# Editing a nanobody against a stress-response A/B barrel protein

The target is a stress-response A/B barrel domain-containing protein from Agaricomycetes.

Target sequence, possibly a single domain of the protein: MSAPIVHIVSFKYKDPAVAPEAARKFAALKDECKLDNGKGAPYIASFAGGSNISPEGMTKGLHQTFVMTFPDIPTRDYYLDHDPAHQAFKDYIFPLVEDAFVFDFKDGSYALAS

Starting nanobody, numbered sequentially along the chain: QVQLQESGGGLVQPGGSLRLSCAASGFTFSSKDMRWYRQAPGEEREFVAFINSDGSRTNYADSVKGRFTISRDNGKNTLYLQMNSLKPEDTAVYFCVAEEEFFLASWGQGTQVTVSS

Co-folded model of the target and the binder:
Amino acid sequence: MSAPIVHIVSFKYKDPAVAPEAARKFAALKDECKLDNGKGAPYIASFAGGSNISPEGMTKGLHQTFVMTFPDIPTRDYYLDHDPAHQAFKDYIFPLVEDAFVFDFKDGSYALAS
Amino acid sequence: QVQLQESGGGLVQPGGSLRLSCAASGFTFSSKDMRWYRQAPGEEREFVAFINSDGSRTNYADSVKGRFTISRDNGKNTLYLQMNSLKPEDTAVYFCVAEEEFFLASWGQGTQVTVSS
């Protein structure tokens, strides 16, 4: 059984006042993203997100972080490239984001490419 | 050096049509998803239409479905928006937008569309 794929997204908003609504829309993807162009099953295994509460001053200016998991690489690729709910979220978010960080990893895989 | 230049805006009566164009340069146009947004004075930018890199998939805001058609010509590096049955509420500056990596986008300078009698 494959290790889950972790997908991390952090945003810096042009206007921080949008952050609560943006977070609600992002979090809704856990229920709205479904296989088979919306007619199949939900496939995002877990979702967590929040505004920064670290006191360390190391956020790189990013405001909120979201962490989600997918069961495998093909499902993560479907989310990125084909899922209509995800695409609608991108349509909404693009004018609002000043900067972003995205990081994907397979849980338990630590080797770096040489 | 992404460059996006919109054209084709203007004044039109209600019920009329316009075709917007966006000439793209400075990047591989055929590899990028493209969008139109619009912004009326005092309003936030609003999603209008989406087309993926090869043109096989499109999507529209509810307010324009059935009236607007997004298309692209990857041989000419040009994005289009055909706007039919125009209404006064379609009055806005229309922006051509290229999807970049990591939830970032490059924006054109916009073209004004005014729908009034």
């Amino acid at each position: 059984m494959s290790a889950p794929i972790v997908h991390i997204v952090s945003f810096k908003y042009k206007d921080p006042a949008v952050a609560p609504e943006a977070a609600r829309k992002f979090a809704a993807l856990k229920d709205e993203c479904k296989l088979d162009n919306g007619k199949g099953a939900p496939y995002i295994a877990s979702f967590a997100g929040g505004s920064n509460i670290s006191p360390e001053g190391m956020t790189k200016g990013l405001h909120q972080t979201f962490v989600m998991t997918f069961p495998d690489i093909p499902t993560r690729d479907y989310y990125l490239d084909h899922d209509p709910a995800h695409q609608a979220f991108k349509d909404y978010i693009f004018p609002l984001v000043e900067d972003a960080f995205v990081f994907d990893f397979k849980d338990g895989s630590y080797a770096l490419a040489s | 050096q992404v460059q996006l230049q919109e054209s084709g805006g203007g004044l039109v009566q209600p019920g009329g049509s316009l075709r917007l164009s966006c000439a793209a340069s400075g990047f591989t146009f055929s590899s990028k998803d493209m969008r139109w947004y619009r912004q009326a004075p005092g309003e936030e930018r609003e999603f209008v239409a989406f087309i993926n890199s090869d043109g096989s998939r499109t999507n529209y805001a509810d307010s324009v479905k059935g009236r607007f058609t997004i298309s692209r010509d990857n041989g000419k590096n040009t994005l289009y928006l055909q706007m039919n049955s125009l209404k006064p509420e379609d009055t806005a500056v229309y922006f051509c937008v290229a999807e970049e990596e990591f939830f970032l986008a490059s924006w054109g300078q916009g073209t004004q569309v005014t729908v009034s009698s």

All structures and effects on binding here come from a prediction model, so they are plausible guesses and not measurements.

## 1. Glu99 to leucine

With leucine in place of Glu99 in the binder's CDR3, the design ranks far worse than the starting nanobody, which serves as the template. Glu99 forms a salt bridge with target Lys90 and rests against target Phe94. Leucine could suit the aromatic ring but cannot pair with the lysine, which may be why no reliable pose emerges.

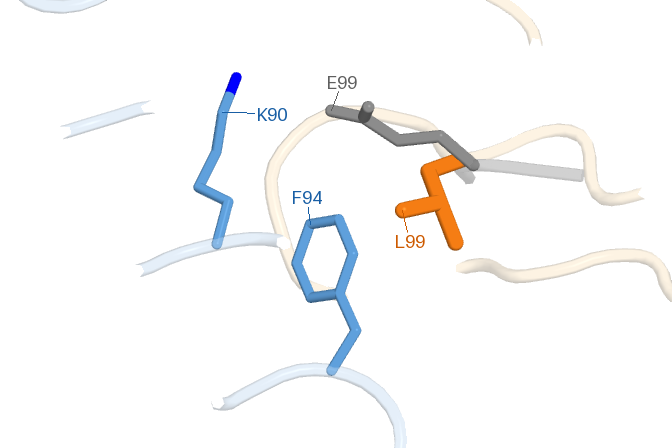
Leucine (orange) in place of binder Glu99 (gray), with target Lys90 and Phe94 in blue. Dashes in these pictures mark polar contacts in a single prediction; the text follows the consensus of the predictions, so the two can differ.

## 2. Leu104 to arginine

Arginine in place of Leu104, also in CDR3, is predicted to diminish binding. The leucine lies against Asp99 on a target strand. Although arginine might be expected to pair with that acid, the modelled complex is too uncertain to show any such bridge. A compact nonpolar side chain may simply fit better, and the template keeps it.

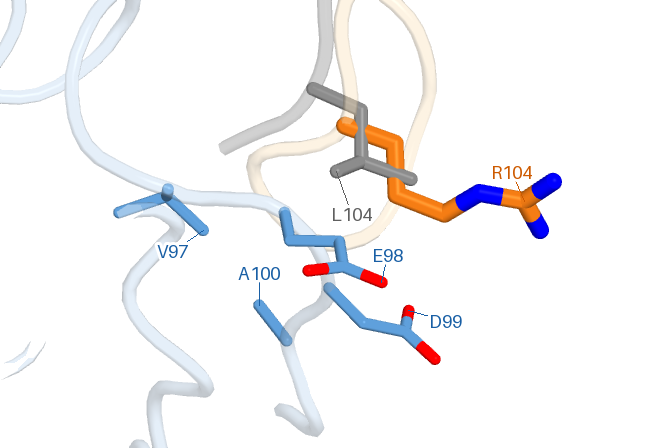
Arginine in place of binder Leu104, beside target Val97, Glu98, Asp99 and Ala100.

## 3. Arg35 to histidine

Computed binding goes down sharply with histidine in place of Arg35 in CDR1. The arginine reaches a target helix, where it forms a salt bridge with Asp91 and touches Phe94, despite the like charge of nearby Lys90. Histidine is shorter and mostly neutral, so it probably cannot hold that bridge. The binder's placement becomes doubtful, and the edit is dropped.

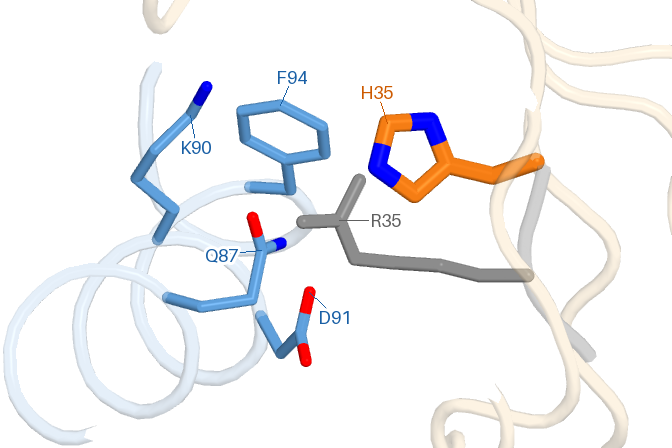
Histidine in place of binder Arg35, with target Gln87, Lys90, Asp91 and Phe94.

## 4. Phe103 to tyrosine

Tyrosine in place of Phe103 in CDR3 ranks better. The phenylalanine sits between the target's strands (Val9, Phe11, Ala100, Val102) and its helical residues Lys90 and Ile93. Tyrosine keeps most of this packing, trading target Ile93 and Ala100 for His86 and Phe89, and adds hydrogen bonds to target Tyr79 and His86. Binder Glu99 also settles against target Lys90.

The pocket seems to suit an aromatic ring with a polar tip, since a hydroxyl can find partners among otherwise greasy walls. This design becomes the template.

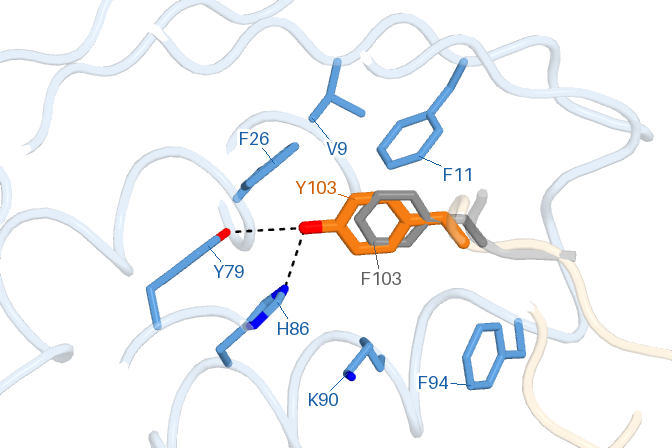
Tyrosine in place of binder Phe103, among target Val9, Phe11, Phe26, Tyr79, His86, Lys90 and Phe94.

## 5. Tyr103 to leucine

The design with leucine in place of Tyr103 is far inferior by the score. Leucine is hydrophobic, but it lacks both the broad ring that meets target Val9, Phe11 and Phe89 and the hydroxyl available to target Tyr79 and His86. No dependable pose remains, which suggests that hydrophobicity alone does not satisfy this pocket. Tyr103 stays.

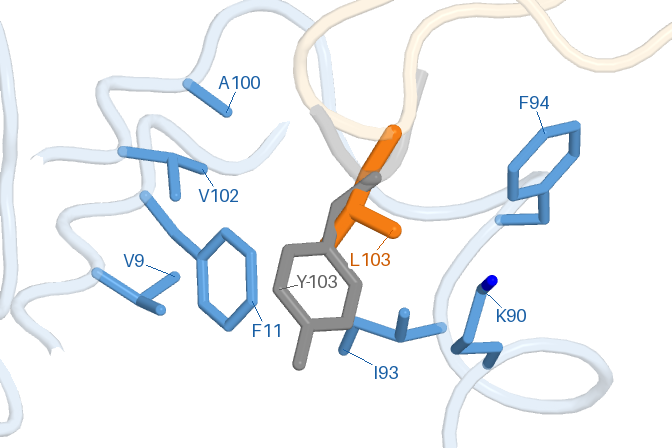
Leucine in place of binder Tyr103, among target Val9, Phe11, Lys90, Ile93, Phe94, Ala100 and Val102.

## 6. Asp33 to glycine

Glycine in place of Asp33 in CDR1 ranks far worse. The aspartate only grazes target Gln87, so its contacts do not explain why the whole complex becomes uncertain. Glycine may loosen the backbone near binder Arg35, though that is conjecture. The template is unchanged.

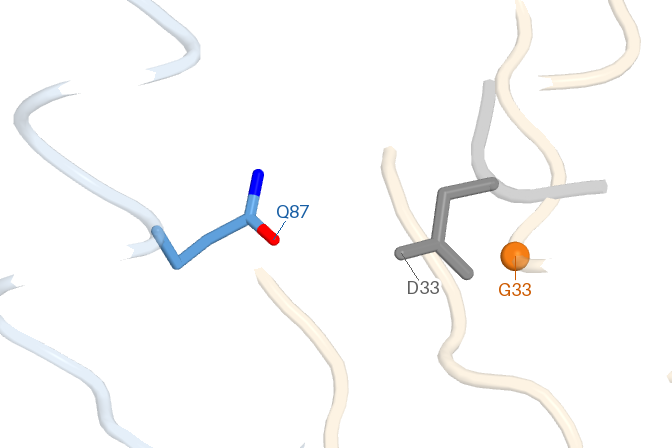
Glycine in place of binder Asp33, near target Gln87.

## 7. Arg35 to leucine

Leucine in place of Arg35 is predicted to diminish binding greatly. It could in principle cover target Phe94 as the arginine does, but it offers no charge to target Asp91. The binder finds no convincing position, consistent with a need for the salt bridge, and the edit is set aside.

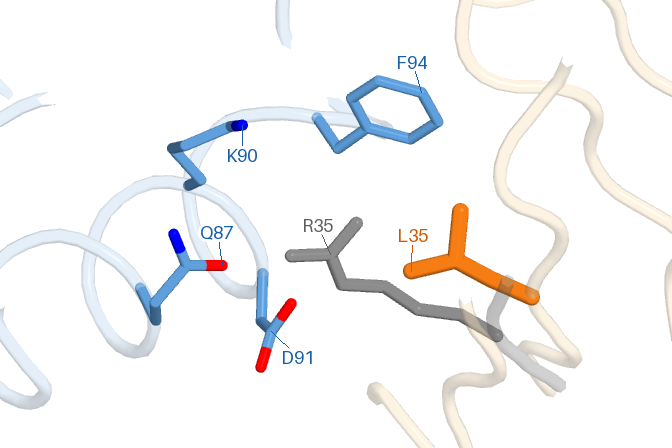
Leucine in place of binder Arg35, with target Gln87, Lys90, Asp91 and Phe94.

## 8. Phe50 to tryptophan

With tryptophan in place of Phe50 in CDR2, computed binding falls steeply. The phenylalanine lies against Gln87 on the target helix, whereas the edited binder has no trustworthy pose. The larger indole may not fit this space, so a bigger ring need not mean more contact. Phe50 is retained.

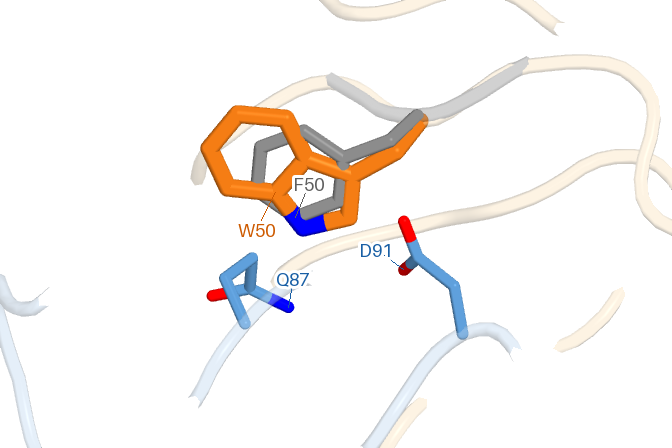
Tryptophan in place of binder Phe50, laid onto the template's pose, with target Gln87 and Asp91.

## 9. Ala105 to leucine

Leucine in place of Ala105 in CDR3 is far inferior by the score. The small alanine touches the ring of target Phe94. Leucine has suitable chemistry for that ring but projects much farther from the backbone, and crowding could account for the loss of a well-defined complex. The edit is not kept.

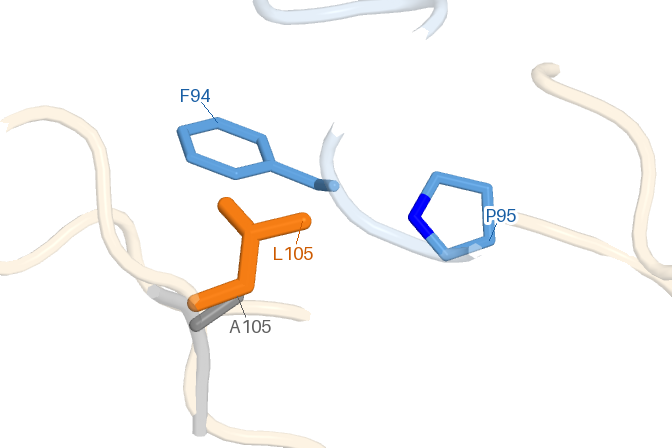
Leucine in place of binder Ala105, laid onto the template's pose, with target Phe94 and Pro95.

## 10. Glu99 to glutamine

Glutamine in place of Glu99 ranks far worse. The glutamate lies along target Lys90 and Phe94 and pairs with the lysine's charge. Glutamine has nearly the same shape but is neutral, and it leaves the pose unresolved, as leucine does. Together these edits point to the negative charge as the important feature. Glu99 stays.

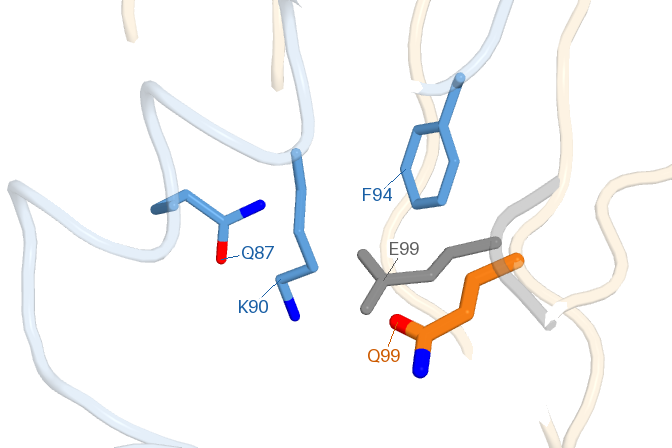
Glutamine in place of binder Glu99, laid onto the template's pose, with target Gln87, Lys90 and Phe94.

## 11. Tyr103 to arginine

Arginine in place of Tyr103 sends computed binding far down. Arginine is long and can donate hydrogen bonds, but occupying the tyrosine's site would bury a positive charge among target Val9, Phe11 and Val102, close to target Lys90. That cost plausibly explains the lack of a credible pose. The template keeps its tyrosine.

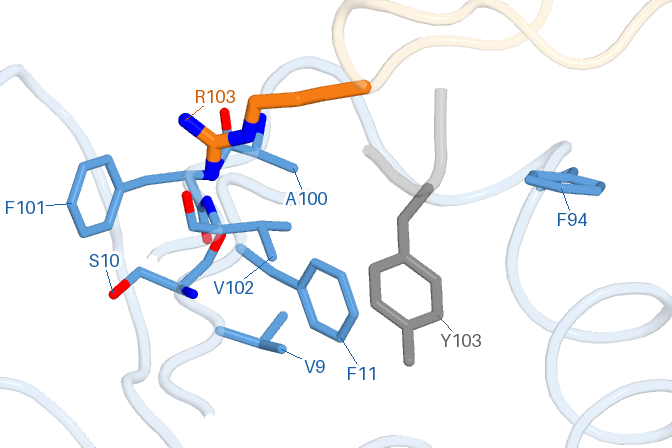
Arginine in place of binder Tyr103, laid onto the template's pose, with target Val9, Ser10, Phe11, Phe94, Ala100, Phe101 and Val102.

## 12. Ala105 to proline

Proline in place of Ala105 is predicted to boost binding. Like alanine, it rests on target Phe94. Elsewhere, binder Tyr37 regains its packing against target Asp91, and binder Tyr103 picks up target Ile93. Unlike leucine, proline adds nonpolar surface close to the backbone, and it may also stiffen CDR3 in a shape that fits the target. The edit joins Tyr103 in the template.

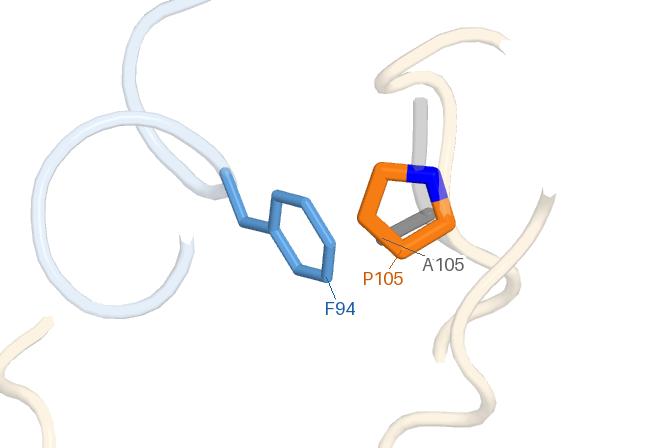
Proline in place of binder Ala105, beside target Phe94.

## 13. Arg35 to lysine

With lysine in place of Arg35, the design ranks far worse. The positive charge survives, yet the binder can no longer be placed reliably. Arginine's longer reach and flat guanidinium group may be needed to bridge to target Asp91 while lying against target Phe94. The template retains Arg35.

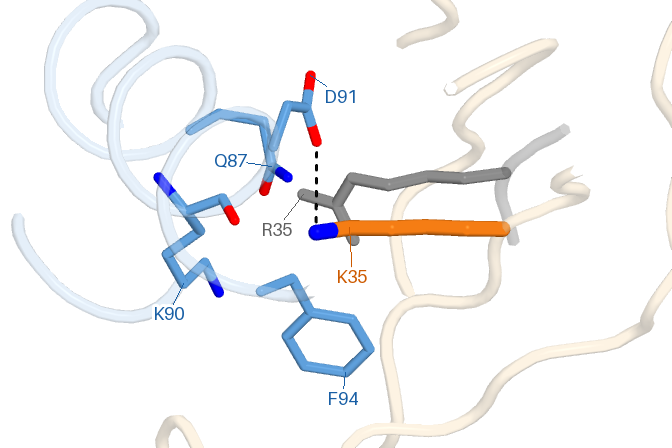
Lysine in place of binder Arg35, with target Gln87, Lys90, Asp91 and Phe94.

## 14. Tyr103 to isoleucine

Isoleucine in place of Tyr103 is far inferior by the score. In the current template, the tyrosine hydrogen-bonds to target His86 and nestles among target Val9, Phe11, Phe89, Lys90, Ile93 and Val102. Isoleucine makes no lasting contact with the target. Like leucine, it is probably too short and differently shaped to fill the pocket, and it is dropped.

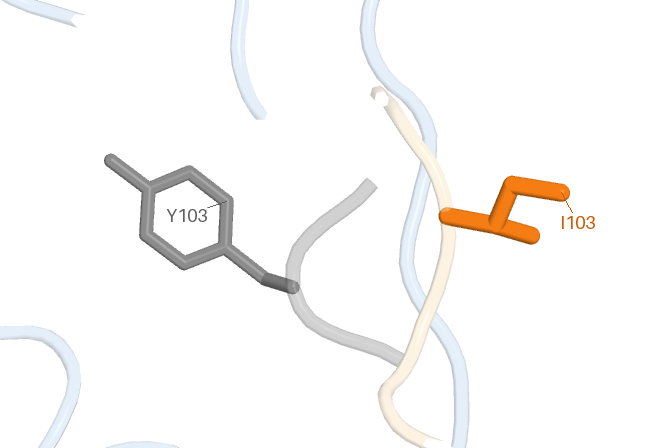
Isoleucine in place of binder Tyr103, with the template laid onto the new pose and no target residue near enough to draw.

## 15. Phe102 to glutamate

Computed binding goes up with glutamate in place of Phe102 in CDR3. The binder's phenylalanine leans on the target's Val102, while the glutamate gives up that contact and hydrogen-bonds to target His86, which also partners binder Tyr103. A polar bond at the pocket's edge appears to be worth more than the old nonpolar contact, though this edit alone cannot show whether the charge is needed. The design becomes the template.

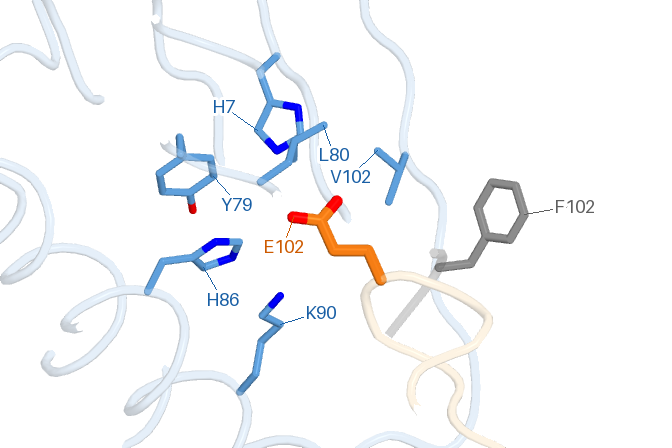
Glutamate in place of binder Phe102, with target His7, Tyr79, Leu80, His86, Lys90 and Val102.

## 16. Arg35 to aspartate

Aspartate in place of Arg35 is predicted to diminish binding severely. In this template the arginine hydrogen-bonds to the backbone of target Gln87, besides engaging target Asp91 and Phe94. An acid would remove the repulsion from target Lys90, but it is short and would face the like charge of Asp91. That trade seems unfavorable, as no clear pose results. Arg35 stays.

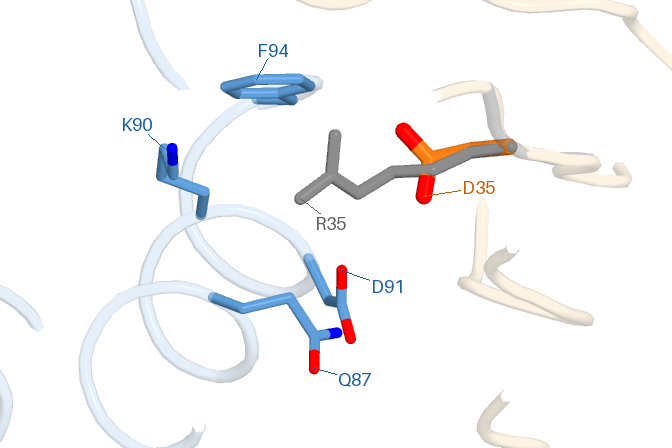
Aspartate in place of binder Arg35, laid onto the template's pose, with target Gln87, Lys90, Asp91 and Phe94.

## 17. Asp54 to serine

Serine in place of Asp54 in CDR2 ranks about the same. Neither side chain touches the target consistently, so removing the charge presumably matters little to the interface. The edit is not carried forward.

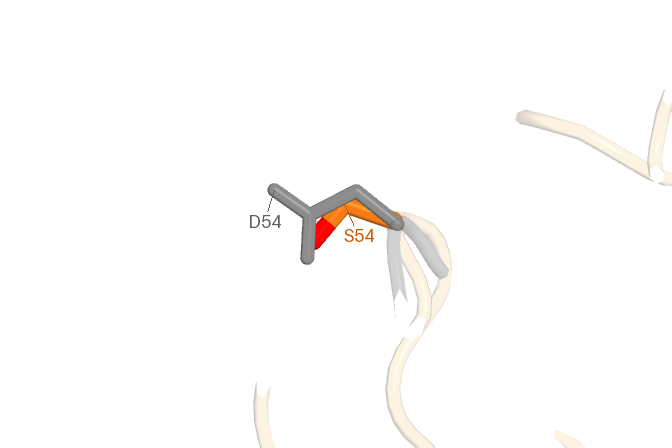
Serine in place of binder Asp54, with no target residue near enough to draw.

## 18. Arg35 to asparagine

Asparagine in place of Arg35 ranks far worse. It can form hydrogen bonds, but it has no charge for target Asp91 and probably lacks the reach to span target Gln87 and Phe94. The arrangement of the two proteins is again uncertain, and the template stands.

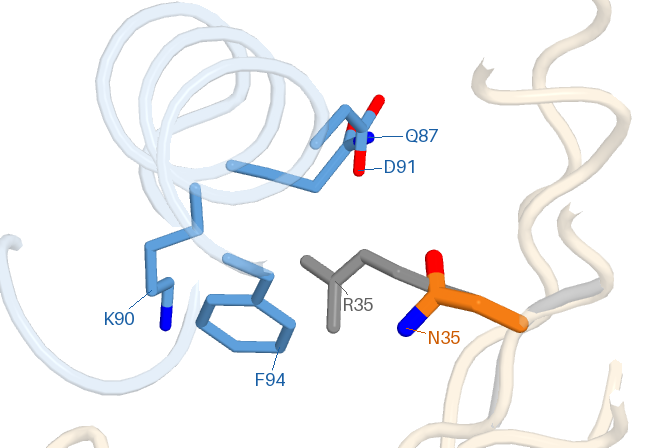
Asparagine in place of binder Arg35, laid onto the template's pose, with target Gln87, Lys90, Asp91 and Phe94.

## The resulting nanobody

The best overall is design 15, with glutamate in place of Phe102, tyrosine in place of Phe103 and proline in place of Ala105. It ranks far better than the starting nanobody, and its interface is predicted with confidence.

Final sequence: QVQLQESGGGLVQPGGSLRLSCAASGFTFSSKDMRWYRQAPGEEREFVAFINSDGSRTNYADSVKGRFTISRDNGKNTLYLQMNSLKPEDTAVYFCVAEEEEYLPSWGQGTQVTVSS

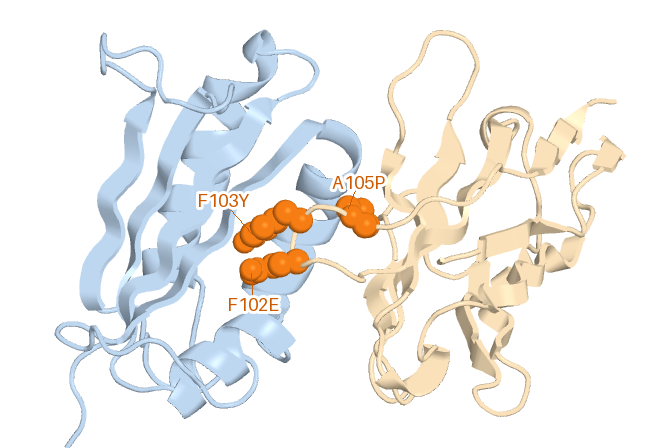
The whole final complex, with the target in pale blue, the binder in pale orange, and the edited Glu102, Tyr103 and Pro105 side chains as orange spheres.

## What this target wants from a binder

The predictions favor an aromatic side chain at binder position 103, filling the pocket between the target's strands and helix. Tyrosine does best among those tried, probably because it also bonds to target His86. Beside it, they favor glutamate at 102 to engage the same histidine, leucine over arginine at 104, and a compact proline at 105 against target Phe94.

Along the helix, they favor complementary charges, with binder Arg35 facing target Asp91 and binder Glu99 facing target Lys90. Binder Phe50 covers target Gln87. The binder's framework residues Tyr37, Phe47 and Trp107 lie over target Asp91, Phe94 and Pro95, and its Arg57 bonds to target Gln87 and the His82 backbone, though no edit tests these framework residues or Arg57.

In the binder, the predictions argue against replacing Arg35, even with lysine, and against neutralizing Glu99 or putting an aliphatic or positively charged residue at 103. They also disfavor the extra bulk of tryptophan at 50 or leucine at 105 and, for reasons the contacts leave unclear, glycine at 33.